The target is an ArnR1-like winged helix-turn-helix domain-containing protein from the DPANN group.

Target sequence: MARDKTDIICDVLQIISKKGGSIKPTRLMYGSNLSHKQMKLYTEEMIKKSWIKKIENNEKQLIEITDNGRRILEKLLEMREFEITMGLRRTEE

Starting antibody Fv, with the heavy chain (HC) and light chain (LC) each numbered sequentially: VH: QVQLVQSGAEVKKPGASVKVSCKASGYTFTYWEIHWVRQAPGQGLEWMGYINPYRGDTKYNEKFKGKATMTSDTSASTAYMELSSLRSDDTAVYYCARDGDGDVLQFLYWGQGTTVTVSS VL: DIVMTQSPSTLSASVGDRVTITCKASQSVYDDLAWYQQKPGKAPKLLISDATSLLSGVPSRFSGSGSGTEFTLTISSLQPDDFATYFCQQDFKYPYTFGQGTKLEIK

Structure prediction before any mutation:
Amino acid sequence: MARDKTDIICDVLQIISKKGGSIKPTRLMYGSNLSHKQMKLYTEEMIKKSWIKKIENNEKQLIEITDNGRRILEKLLEMREFEITMGLRRTEE
Amino acid sequence: QVQLVQSGAEVKKPGASVKVSCKASGYTFTYWEIHWVRQAPGQGLEWMGYINPYRGDTKYNEKFKGKATMTSDTSASTAYMELSSLRSDDTAVYYCARDGDGDVLQFLYWGQGTTVTVSS
Amino acid sequence: DIVMTQSPSTLSASVGDRVTITCKASQSVYDDLAWYQQKPGKAPKLLISDATSLLSGVPSRFSGSGSGTEFTLTISSLQPDDFATYFCQQDFKYPYTFGQGTKLEIK
């Protein structure tokens, strides 16, 4: 089953959040199961929305979740839980 | 001052269960996975899985599914790992661990370890 | 599972020696490789993250190199405090896996 855009955004934010709020781009791409093209497109959009930002620390590029990104993640997870509870969404795993 | 403090050593008989605790301090508990690693006597390290305290989601190494159950209590900033149906080969030191801050993405912070001994 | 194989399993060396420990992955882990030091009765201590990045407070005589499938930990001039067991670990894919360890003993 292909994920929709909302699910991909939720997965991306969740992966960053559970690693203390920042992650290497390659680990994010692998963990979210995105192609290089998708990774670029999604991260650019999410940066424009101020949900994530690029930072540099000790010469390494990282992607960091913002406070607004964590708030959006909370709402997206609430929506996913509601959809599952109402039988509107399949549970994966 | 990130600190992980584990519960004390346990001696158990085969068939019993044990619950090891890992109390976290010095950071926002719900922002970080807590990983569990075991080390049998004289042997190497084995990754067992993690819990994300935010909503309680877990990931288990397949080897330990059914043996280990990871939970957390956000009000106490504490992660738990319960081992069930103990056997003598469950004798090991069990560690909790957390990833480092920022660009340190491997286990920088470790608990002191909890020795679980299973003997008849 | 990604198998991490260290060599040698045991290494005898003298203070002042240059020592090299290798770690081989059964498939590419890119640079997602850590090195840990462990002394008896103590938790592991992270020395090197992402194959080559030395942690703050770790002496500069420690260095890491490699990428993909083959990695090396080097101690340029061995000190008494360095006698311990060393582990590599990949964190590229679940399950995370460790090498079997290299015990560094005083000659």

All structures and binding outcomes here are computed predictions, not experimental measurements.

Trial 1 makes HC Y31R in CDR-H1, and the variant ranks higher than the starting design. Both residues lie against target R70 and form a backbone-to-backbone hydrogen bond with target G20. Arginine also puts a positive charge near R70, normally a liability, so the contacts do not explain the gain. This variant becomes the current lead.

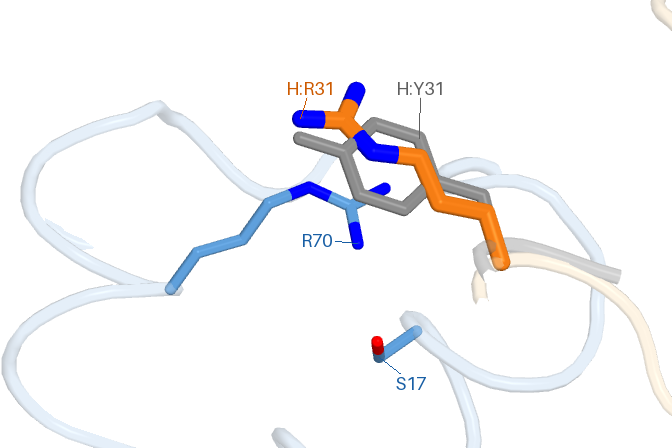
HC Y31R beside target S17 and R70, with the old side chain in gray, the new one in orange and target residues in blue. Each close-up shows one of several predicted models, with close polar atoms joined by dashes; the text counts only contacts that most of the models share.

Trial 2 pairs HC Q106D in CDR-H3 with LC D50Q in CDR-L2, and is predicted to weaken binding greatly. In the current lead, HC Q106 only grazes target R27, while LC D50 forms salt bridges with target K24, R27 and K60. The variant cannot be placed reliably on the target. Removing an acid from that basic cluster is a plausible cause, though the mutations are not tested separately.

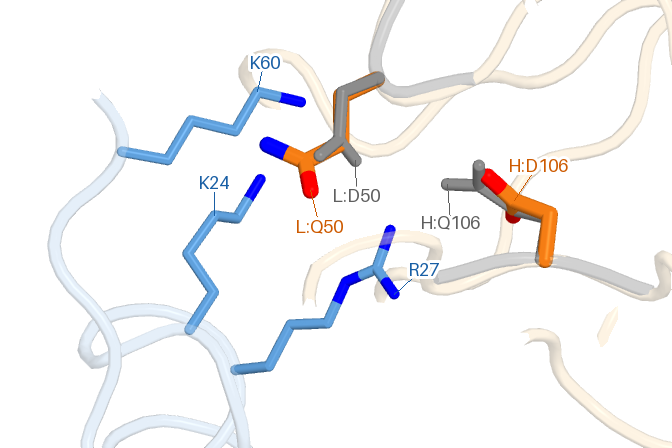
LC D50Q and HC Q106D, overlaid on the earlier design's pose, with target K24, R27 and K60.

In trial 3, HC Y54F/G102Y ranks far lower than the current lead. HC Y54 in CDR-H2 hydrogen-bonds to target E74 and rests on L77, while HC G102 in CDR-H3 just reaches target S22, N57 and L62. Phenylalanine lacks the bonding hydroxyl, and tyrosine may not fit where glycine sat. Either could matter, but the variant has no dependable pose to inspect.

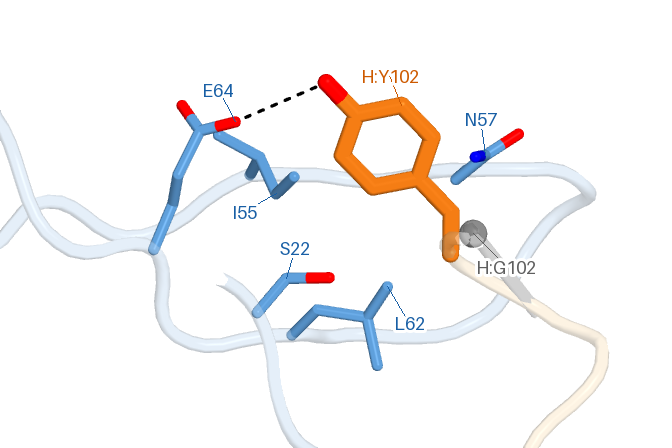
HC G102Y with target S22, I55, N57, L62 and E64.

Trial 4, HC D99Q in CDR-H3, leaves the ranking about the same. The salt bridge to target K19 gives way to simple packing, LC Y94 gains a hydrogen bond to that lysine, and HC E33 loses its salt bridge to target K18. The other partners of K19 may cover for the missing charge. The mutation is not kept.

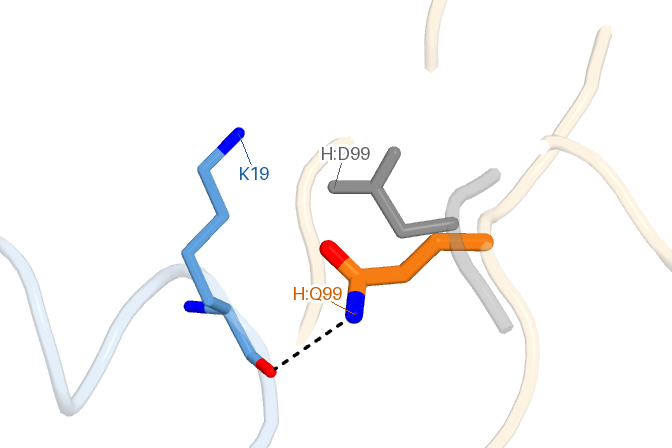
HC D99Q next to target K19.

Trial 5 introduces HC N52W/L105Q, which is computed to be strongly favorable. In CDR-H2, an asparagine that hardly reaches target K18 becomes a tryptophan lying across the target's helical residues Q14, S17, K18 and L77. In CDR-H3, leucine had rested against target K24 and R27; glutamine hydrogen-bonds to the backbone of target S22 and K24, contacts I23 and has a backbone hydrogen bond with R27. HC D57 also gains a hydrogen bond to target Q14, while HC E33 loses its salt bridge to K18. Broader packing and better polar pairing may both contribute, and both mutations enter the current lead.

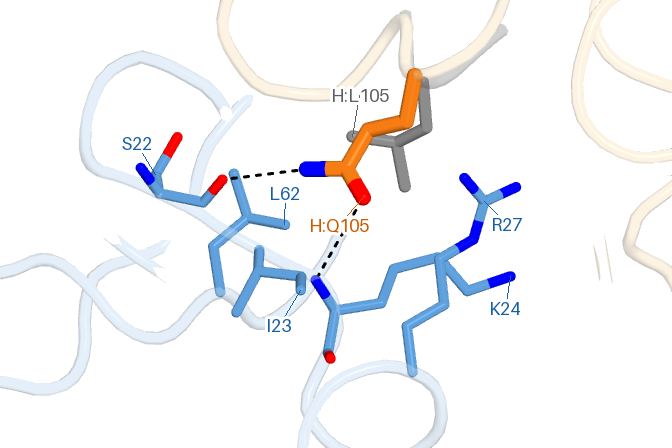
HC L105Q among target S22, I23, K24, R27 and L62.

With HC R31K/W52Q, trial 6 is inferior by the score. Lysine keeps the backbone bond to target G20 and the like charge near R70, but no longer packs against it. Glutamine contacts only target K18, and HC D57 shifts from target Q14 to K18. The smaller footprint at HC 52 is a likely cost, although this pair cannot apportion the loss.

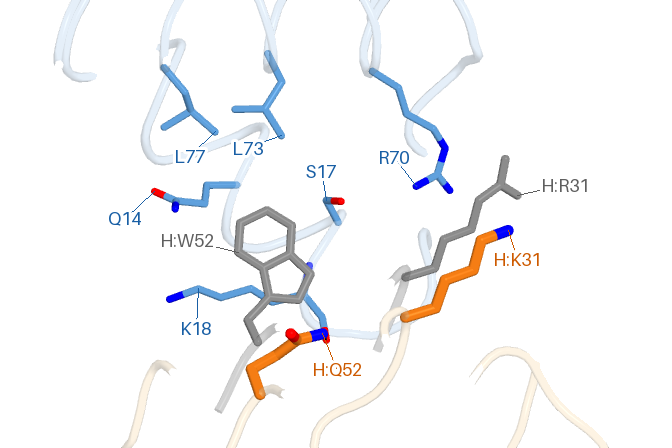
HC R31K/W52Q with target Q14, S17, K18, R70, L73 and L77.

Trial 7 tests HC Q105I alone and is predicted to weaken binding. Isoleucine sits against target K24 and R27, much as leucine did, and the hydrogen bonds to S22, K24 and R27 disappear. This suggests that the target's exposed backbone here is better served by an amide than by a hydrocarbon side chain.

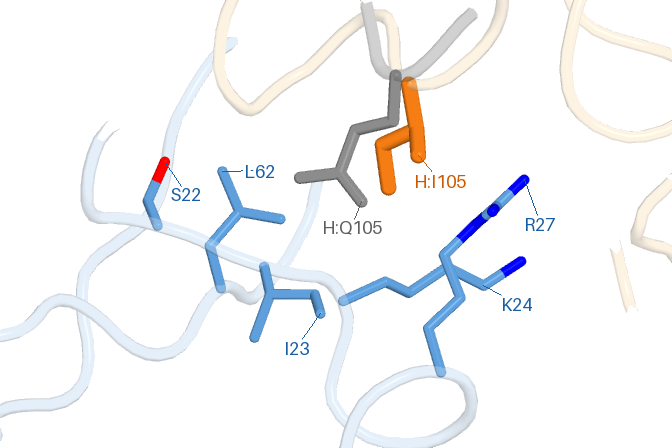
HC Q105I with target S22, I23, K24, R27 and L62.

Trial 8 combines HC W52E with LC D32Q in CDR-L1 and ranks about level with the current lead, which stays. Glutamate gives up the tryptophan's packing and merely brushes target K18, while LC Q32 trades salt bridges with target K24 and R27 for packing against R27. HC D103 leaves target N58 and gains a salt bridge to K60. That may compensate in part, but the contacts do not really explain why these losses cost so little.

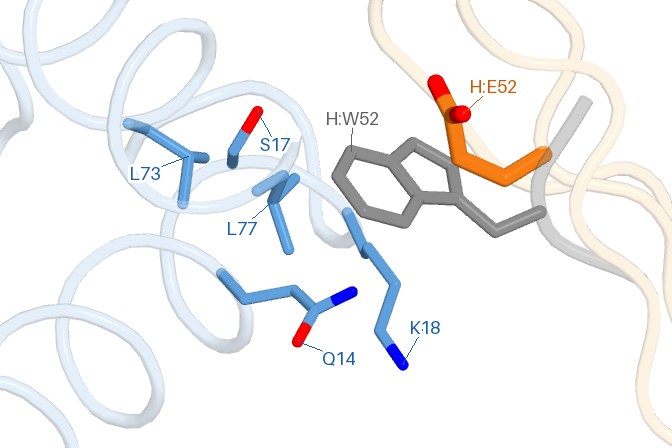
HC W52E facing target Q14, S17, K18, L73 and L77.

In trial 9, HC W52Q by itself ranks lower. Glutamine retains contact with target K18 but not Q14, S17 or L77. HC D57 gains a salt bridge to K18, while HC Y50 loses its hydrogen bond there and LC D32 loses its salt bridge to target R27. The comparison favors tryptophan over glutamine, probably for its wider coverage, and shows that the decline in trial 6 need not involve HC R31K.

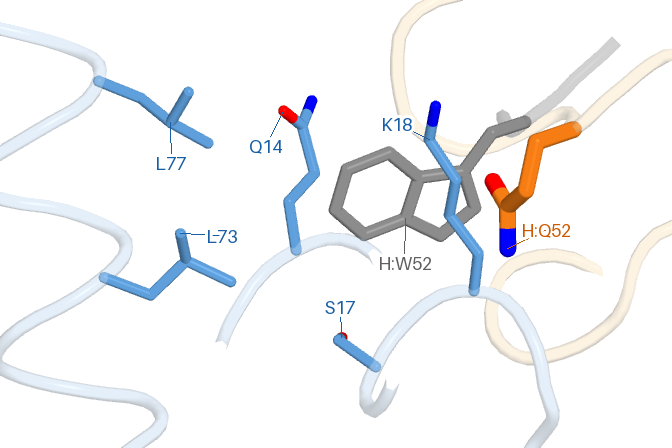
HC W52Q facing target Q14, S17, K18, L73 and L77.

Trial 10, HC R31F/Q105L, is computed to be strongly unfavorable. Phenylalanine preserves the contacts with target G20 and R70, but leucine exchanges the glutamine's hydrogen bonds for packing against target K24. The result agrees with the earlier single mutations, in which arginine outranks an aromatic residue at HC 31 and glutamine outranks an aliphatic one at HC 105.

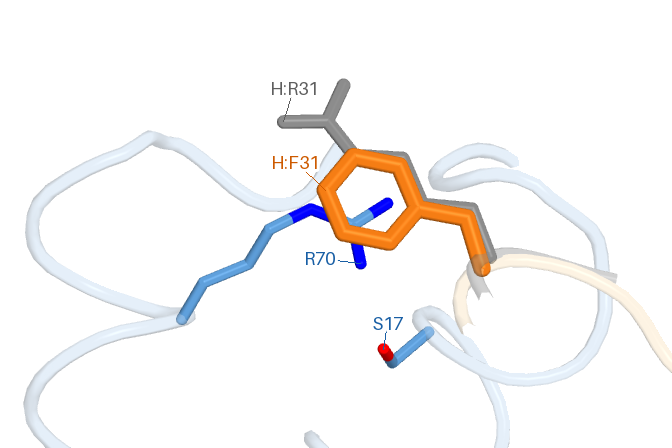
HC R31F beside target S17 and R70.

Trial 11 joins HC D99E to LC F92L in CDR-L3, and the pair is superior by the score. Glutamate, one methylene longer than aspartate, keeps the salt bridge to target K19 and also reaches R27. Leucine maintains the packing against target Y30 and adds T26. Elsewhere, HC D57 swaps its bond to target Q14 for a salt bridge to K18, and HC D103 gains contacts with target N57 and K60. HC R31 stops packing against target R70, and LC D32 loses its salt bridge to R27. Neither mutation can take sole credit, and both pass into the current lead.

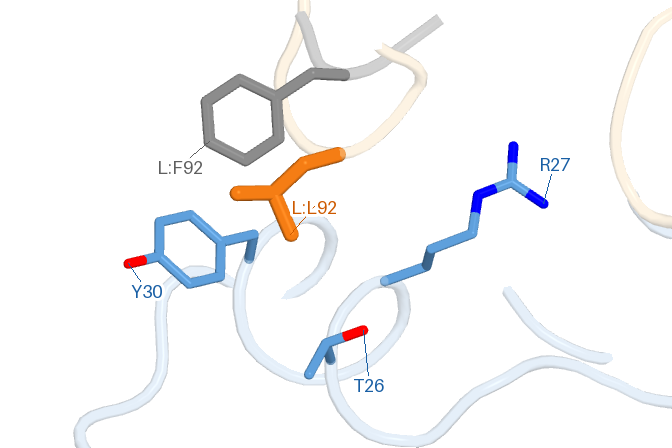
LC F92L with target T26, R27 and Y30.

For trial 12, HC D103N/Q105Y in CDR-H3 is predicted to weaken binding sharply. Asparagine still touches target N57 but loses the aspartate's contacts with N58 and K60. Tyrosine lies against target I23 and R27 and keeps the backbone bond with R27, yet no longer bonds to the backbone of S22 and K24. CDR-L1 also loses contacts with target T26 and R27, so the bulky ring may disturb its neighbors.

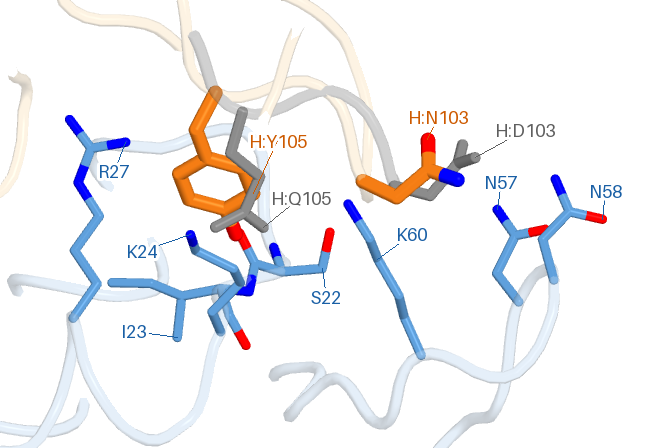
HC D103N/Q105Y with target S22, I23, K24, R27, N57, N58 and K60.

Trial 13 makes HC R31Q and LC D32Y, and the variant ranks far lower. Glutamine holds the backbone bond to target G20 and packs against R70. Tyrosine hydrogen-bonds to the backbone of target T26 and R27 but forfeits the salt bridge to K24, and HC D103 loses contacts with target N57, N58 and K60. The cost could come from either mutation or from this wider rearrangement.

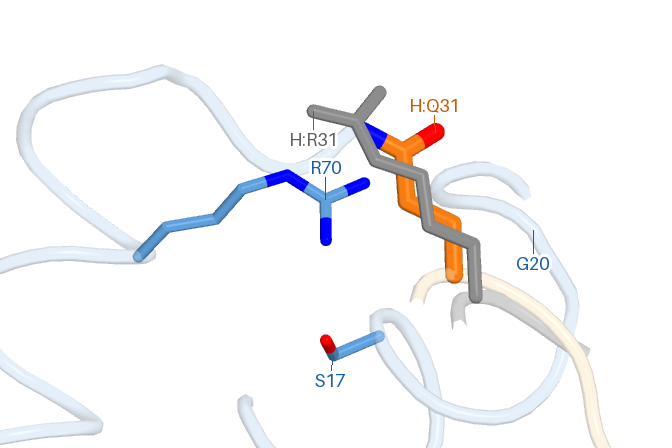
HC R31Q near target S17, G20 and R70.

In trial 14, LC S49D/Y94F is computed to be unfavorable. At framework position 49, aspartate turns a marginal contact with target K60 into a salt bridge. In CDR-L3, phenylalanine removes the hydroxyl that hydrogen-bonds to target K19. That loss may outweigh the new bridge, or an extra acid beside LC D50 may carry its own cost.

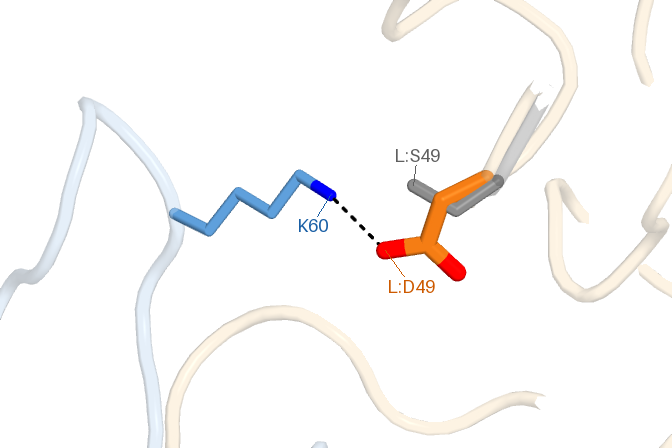
LC S49D next to target K60.

Trial 15 changes adjacent CDR-L1 residues with LC D31E/D32S and is inferior by the score. Both aspartates form salt bridges with target K24 in the current lead, and LC D32 also contacts target T26 and R27. Afterward, glutamate only skims T26 and serine has no stable partner, while HC Q105 loses its bond to the backbone of target S22. Keeping a negative charge, as at LC 31, does not guarantee keeping its salt bridge.

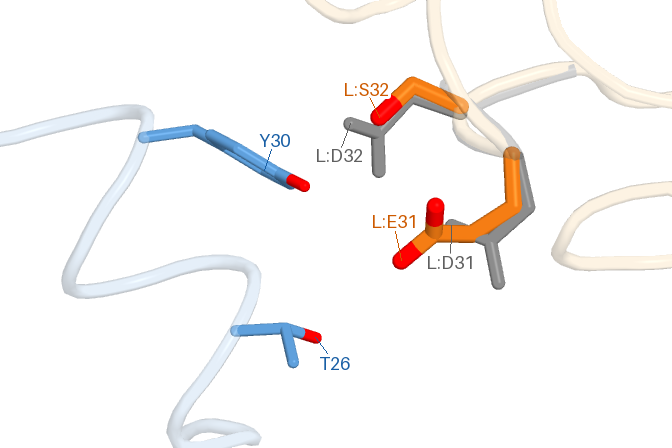
LC D31E/D32S with target T26 and Y30, the old binder overlaid on the new pose.

Trial 16, HC R31Y/W52K, ranks far lower than the current lead. There, HC R31 bonds to the backbone of target G20 and HC W52 covers target Q14, S17 and K18; the variant's pose is too uncertain to assign new contacts. Tyrosine already ranked below arginine at HC 31, and lysine at HC 52 may both lose packing and repel target K18.

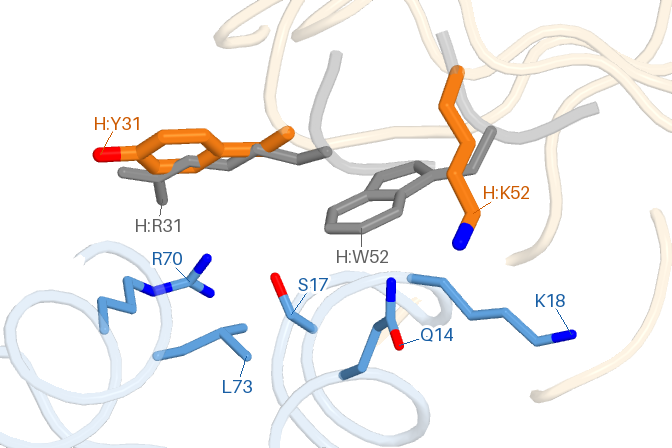
HC R31Y/W52K with target Q14, S17, K18, R70 and L73.

With LC S53D/D91P, trial 17 leaves predicted binding essentially unchanged. In CDR-L2, a hydrogen bond to target K60 becomes a salt bridge. In CDR-L3, proline keeps the backbone bond to target R27 but loses the salt bridge and packing, while HC Q105 and LC L92 gain packing against that arginine. LC Y94 also loses its bond to target K19. Gains and losses may cancel, and neither mutation is kept.

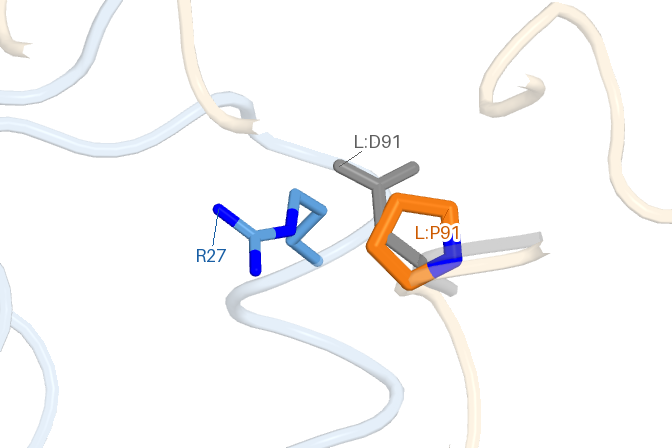
LC D91P beside target R27.

The best design overall is the variant from trial 11, carrying HC Y31R/N52W/D99E/L105Q and LC F92L. It ranks far higher than the start, and its interface is predicted with confidence.

Its sequence is: VH: QVQLVQSGAEVKKPGASVKVSCKASGYTFTRWEIHWVRQAPGQGLEWMGYIWPYRGDTKYNEKFKGKATMTSDTSASTAYMELSSLRSDDTAVYYCAREGDGDVQQFLYWGQGTTVTVSS VL: DIVMTQSPSTLSASVGDRVTITCKASQSVYDDLAWYQQKPGKAPKLLISDATSLLSGVPSRFSGSGSGTEFTLTISSLQPDDFATYFCQQDLKYPYTFGQGTKLEIK

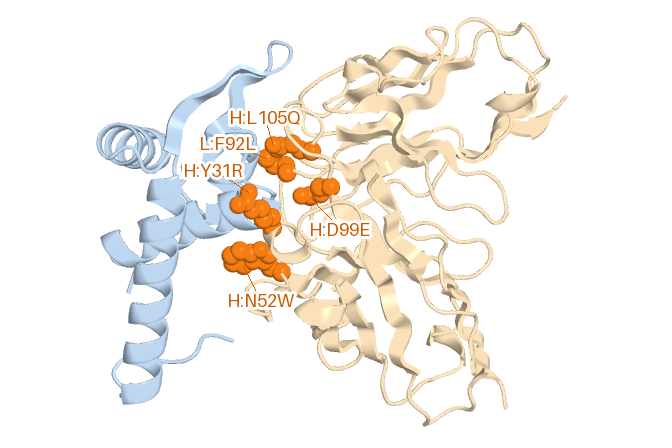
The whole final complex, with the target in pale blue, the binder in pale orange and side chains that differ from the start as orange spheres.

The predictions favor a binder that meets this target's basic surface with well-placed acids. HC E33, D57 and E99 pair with target K18, K19 and R27 between them, while LC D31, D32, D50 and D91 engage the cluster of target K24, R27 and K60. HC D103 reaches target N57, N58 and K60, and the tyrosines at HC 50, HC 54, LC 94 and LC 96 add hydrogen bonds. Not every acid appears essential: neutral replacements at HC 99, LC 32 and LC 91 each occur in a variant that holds its rank.

The clearest preferences, supported by single mutations, are for glutamine at HC 105, where it bonds to the target's backbone; tryptophan over glutamine at HC 52, against the helical surface; and arginine over tyrosine at HC 31, for reasons the contacts leave open. Glutamate at HC 52 is tolerated alongside LC D32Q, so a large ring may not be the only option there. Glutamate at HC 99 and leucine at LC 92 are favored as a pair.

The predictions argue against hydrophobic or aromatic residues at HC 105. With less certainty, because the mutations come in pairs, they also disfavor a positive charge at HC 52, bulk at HC 102, neutralizing LC D50 or HC D103, replacing both CDR-L1 aspartates, and removing the hydroxyl from HC Y54 or LC Y94.